Target: dynein light chain from Basidiomycota

Target sequence: MSSEALNSPPATSALSSESSSNVRSLKPVIKNVDMSEDMQSETIEIAYDALEKFSVEKDMAGHVKRTMDQKFGPTWHAVVGQRYGSYVTHETKHFIYFYLGQMAFLLWRA

Starting minibinder: QRLRDEGLEVEDVIITRVYEEEDGVRVYEAIAILEDGRRVPVEVPRFPGGIYTVFVYDENVSDRLFDKIFARAVEVVRQQ

All structures and binding outcomes here were computed, and none was measured.

## Step 1: V25N and S62D

Our calculations indicated that V25N with S62D disfavored complex formation. Binder V25 had grazed target H77, and loop residue S62 had made a backbone hydrogen bond to target R83. The variant could not be placed reliably, so the cause stayed unclear, and the starting sequence remained the working design.

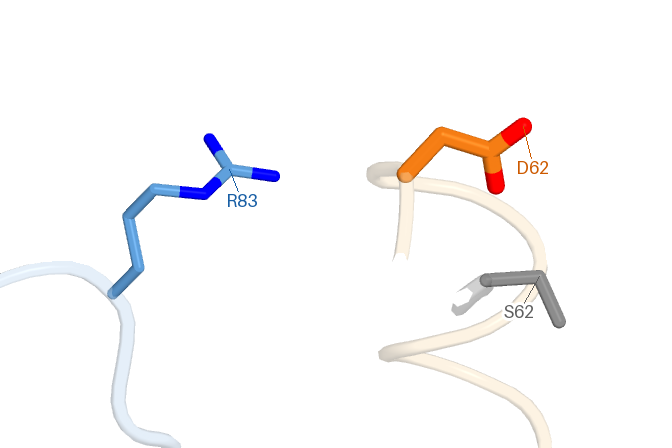
S62D beside target R83, with the old side chain gray, the new one orange and target residues blue. Each close-up shows one of several predicted models, with close polar atoms joined by dashes; the text counts only contacts that most of the models share.

## Step 2: E59W and V61W

With E59W and V61W, the binder was predicted to grip the target worse. Both loop positions had met target R83, E59 marginally and V61 through a backbone hydrogen bond. No dependable pose emerged; two bulky indoles may have been too much for this loop.

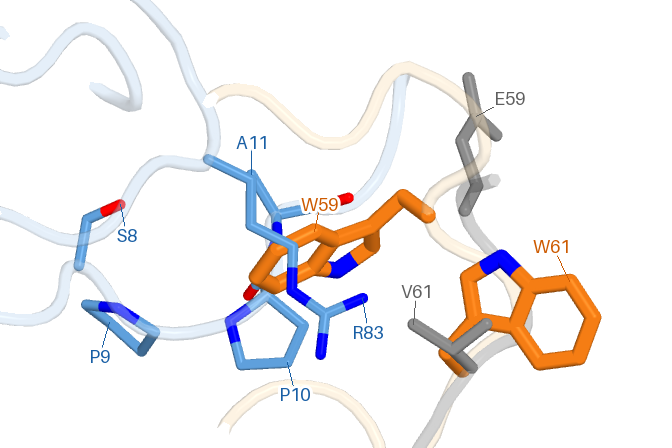
E59W and V61W laid onto the earlier pose, with target S8, P9, P10, A11 and R83.

## Step 3: F47I

The F47I form gripped far less tightly in the model. The binder's phenyl ring had rested against target H77, V79 and W108, and without it the binding mode became uncertain. A shorter, branched isoleucine probably could not cover this largely aromatic patch.

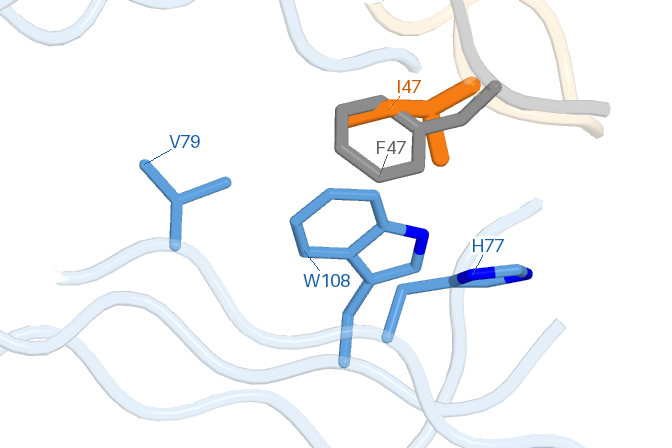
F47I laid onto the earlier pose, with target H77, V79 and W108.

## Step 4: F47Y

Introduced into the binder, F47Y was a predicted improvement for binding. Tyrosine kept the contacts with target H77, V79 and W108, consistent with a need for a ring, while binder P48 lost its contact with H77. These contacts did not explain the gain. F47Y entered the working design.

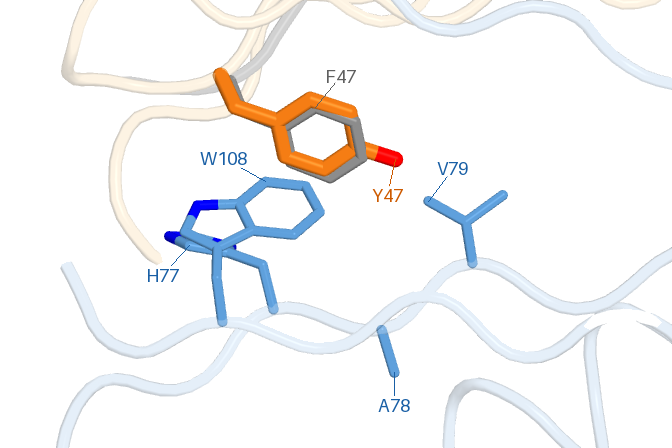
F47Y with target H77, A78, V79 and W108.

## Step 5: G50V

Our calculations indicated that G50V strongly disfavored complex formation. G50, in the binder's fourth strand, had only brushed target Y87 and T89, yet the valine variant found no convincing placement. The position may need glycine's small size or backbone freedom.

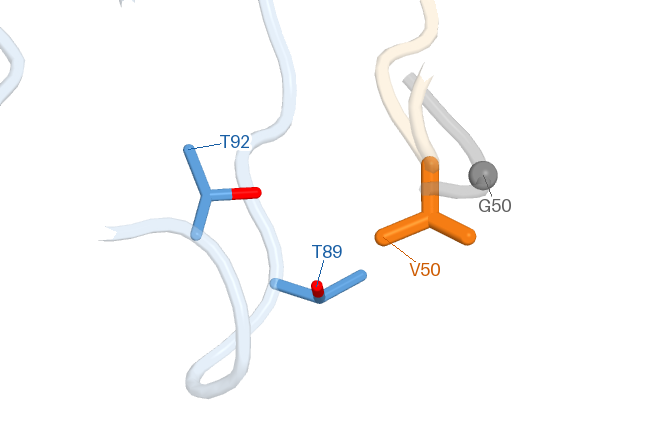
G50V with target T89 and T92.

## Step 6: V54A

With V54A, the modelled binder gripped worse. The backbone hydrogen bond to target G85 survived, so the contacts offered no explanation. Valine favors strand conformations more than alanine does and may have steadied this pairing.

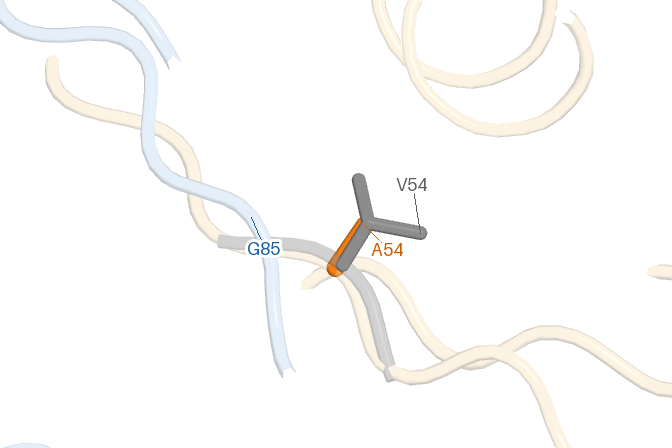
V54A beside target G85.

## Step 7: G50K

The G50K form was predicted to grip far less tightly. Lysine, like glycine, only skimmed target Y87 and T89, but the binder shifted. Its T53 gained contact with target Y84, while its D23 lost a salt bridge to target K65, contact with T75 and proximity to the like-charged D69. As with valine, adding a side chain seemed to disturb how the strand was seated.

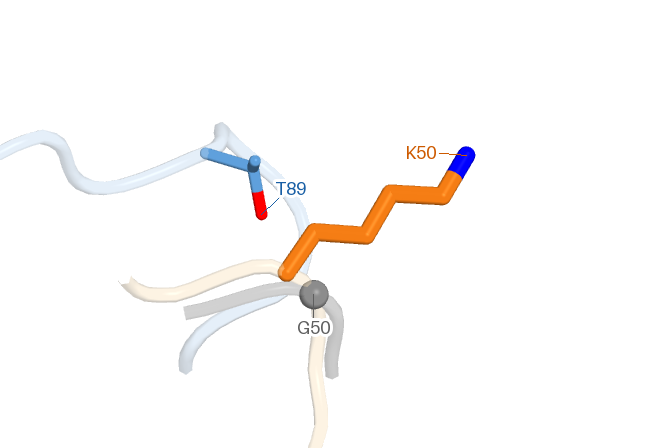
G50K beside target T89.

## Step 8: Y47V and Y52I

Introduced together, Y47V and Y52I were a large setback for computed binding. Binder Y47 had covered target H77, V79 and W108, while Y52 had lain against target Y87 and paired with its backbone. The new pose was unreliable. Losing the ring at 47 echoed step 3, though neither mutation was tested alone.

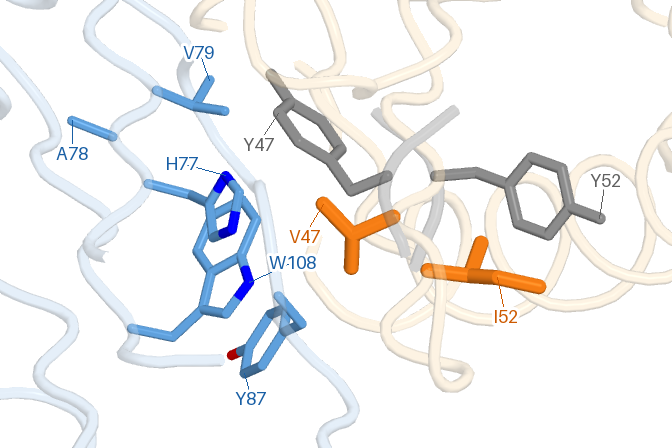
Y47V and Y52I with target H77, V79, Y87 and W108.

## Step 9: F66I

Our calculations indicated that F66I strongly disfavored complex formation. From the binder's helix, F66 had lain across target R83, Y84 and G85. Isoleucine gave no trustworthy complex, suggesting that this stretch needed a broad, flat ring.

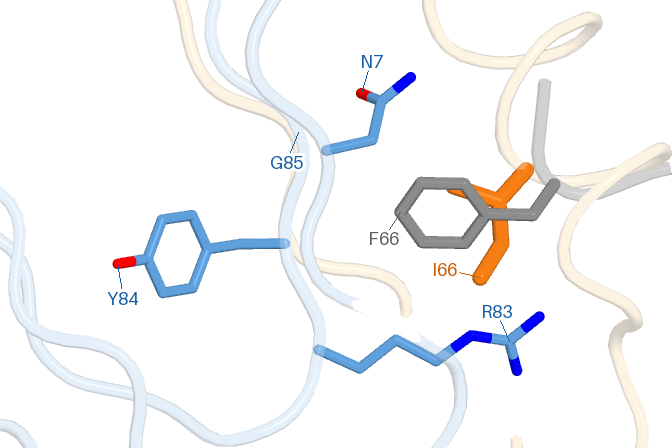
F66I laid onto the earlier pose, with target N7, R83, Y84 and G85.

## Step 10: T53L

With T53L, the binder was expected to grip far worse. Binder T53 had sat against target V79 and S86, whereas leucine left the placement unresolved. Its longer side chain, lacking threonine's beta branch, may have fitted poorly there.

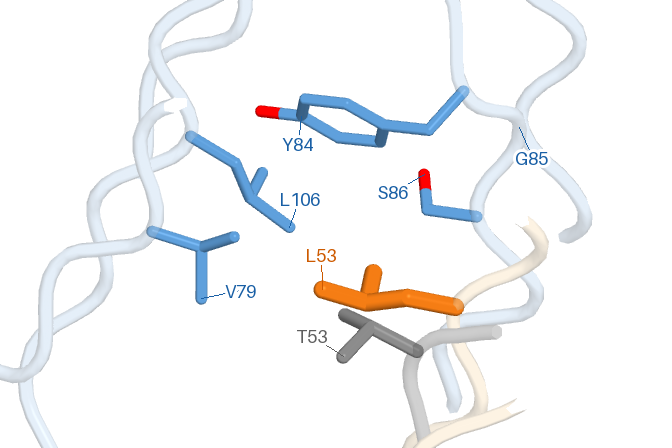
T53L with target V79, Y84, G85, S86 and L106.

## Step 11: E59P

The E59P form gripped less tightly in the model. The position's faint contact with target R83 disappeared, and binder D58 gained a backbone hydrogen bond to R83 while S62 lost one. Binder F70 also lost contact with target Y87. Proline's rigidity may have reshaped the loop leading into the helix.

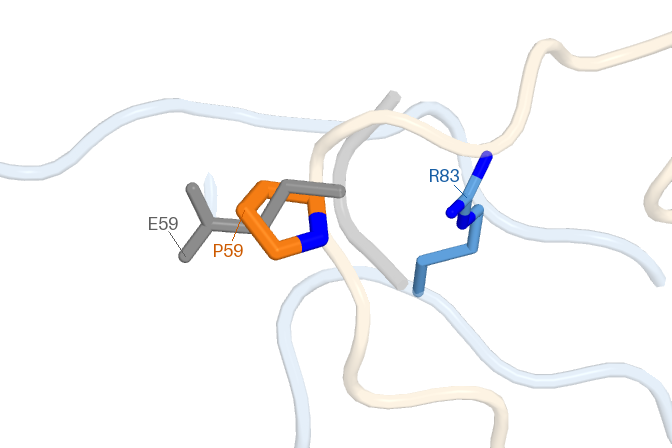
E59P beside target R83.

## Step 12: I51V

Introduced into the binder, I51V improved predicted binding. Valine still nestled against target V88 and W108, while binder P48 regained contact with target H77 and added a backbone hydrogen bond to W108. Removing one carbon may have let the neighboring loop settle closer. The working design now carried F47Y and I51V.

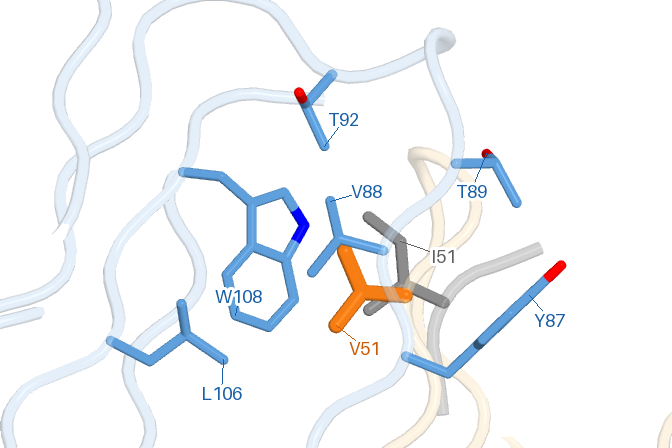
I51V with target Y87, V88, T89, T92, L106 and W108.

## Step 13: F66Y

Our calculations indicated that F66Y disfavored complex formation. The ring stayed against target R83 and Y84, but packing against G85 gave way to a hydrogen bond with its backbone. That bond perhaps failed to repay the lost packing and the cost of stripping water from the hydroxyl.

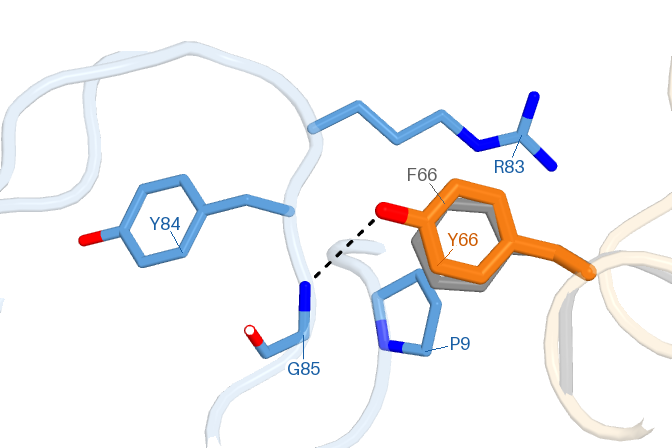
F66Y with the old binder laid onto the new pose, beside target P9, R83, Y84 and G85.

## Step 14: T53V and Y57E

With T53V and Y57E, the binder was predicted to grip better. Binder position 53 kept its contact with target V79 and exchanged S86 for Y84, while position 57 had no consistent target contact before or after. Valine, shaped like threonine but nonpolar, plausibly suited these hydrophobic neighbors, although neither mutation could be credited alone. Both entered the working design.

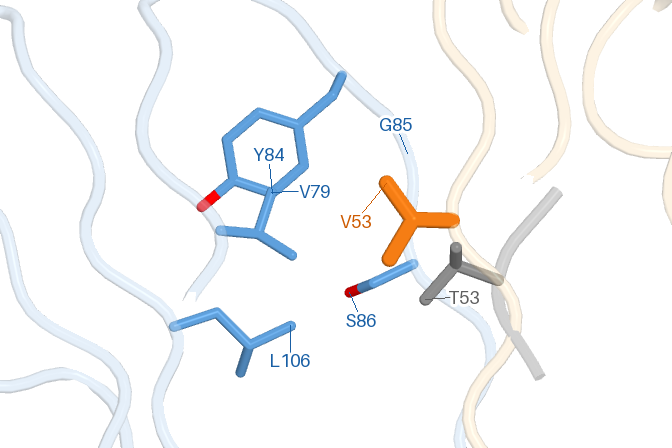
T53V with target V79, Y84, G85, S86 and L106.

## Step 15: Y47F and F70V

The form carrying Y47F and F70V gripped about as tightly in the model. Binder F47 kept the contacts with target H77, V79 and W108, while the smaller residue at 70 retained target G85 but lost S86. The mutations may each have mattered little or may have offset one another. Neither was kept.

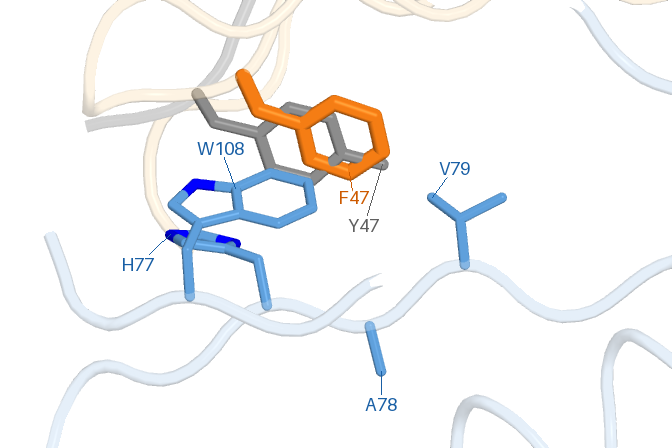
Y47F with target H77, A78, V79 and W108.

## Step 16: V61L and V74A

Introduced together, V61L and V74A were a setback for predicted binding. Binder L61 kept the backbone hydrogen bond to target R83, and A74 still touched target Y87. However, binder F66 lost contact with target G85, and binder R78 lost both its hydrogen bond and its packing with Y87. Either mutation could have altered how the helix lay.

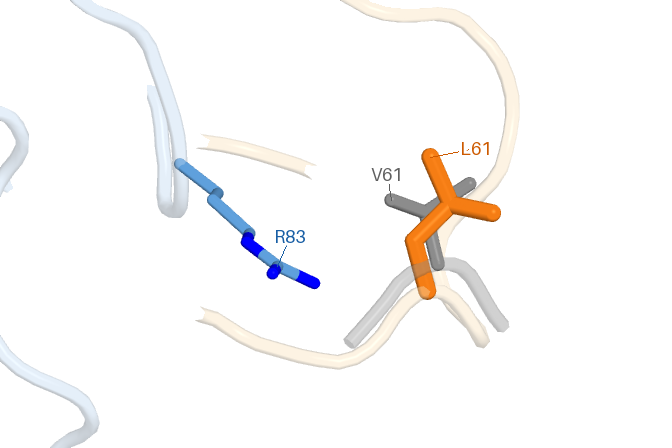
V61L with the old binder laid onto the new pose, beside target R83.

## Final design

The best design, from step 14, carried F47Y, I51V, T53V and Y57E. It was predicted to bind far better than the start, with a confidently modelled interface.

Final sequence: QRLRDEGLEVEDVIITRVYEEEDGVRVYEAIAILEDGRRVPVEVPRYPGGVYVVFVEDENVSDRLFDKIFARAVEVVRQQ

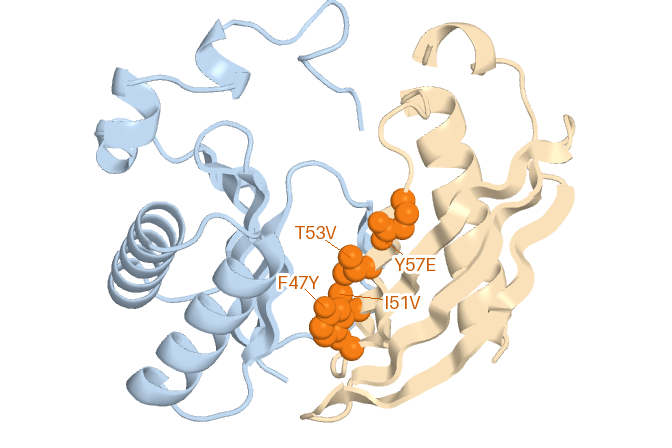
The final complex, with the target pale blue, the binder pale orange and side chains that differ from the start as orange spheres.

## What the predictions favored

The predictions favored a binder strand pairing its backbone at G50, Y52 and V54 with target T89, Y87 and G85, respectively. Along it, they preferred glycine at 50, valine over isoleucine at 51 against target V88 and W108, and valine over alanine at 54. Position 53 suited a compact, beta-branched residue against target V79, with valine's advantage seen only alongside Y57E.

Two binder rings appeared central: tyrosine or phenylalanine at 47 over target H77, V79 and W108, with tyrosine ahead when compared alone, and phenylalanine at 66 over target R83 through G85. Around them, binder F55 met target V79 and Y84, binder V74 and R78 met target Y87, and binder D23, E43 and D63 formed salt bridges with target K65, K58 and R83.

The predictions argued most strongly against branched aliphatic residues at 47 or 66, valine or lysine at 50, and leucine at 53. They also favored leaving the binder loop beside target R83 alone, since every variant altering 59, 61 or 62 fared worse, although only E59P was tested by itself.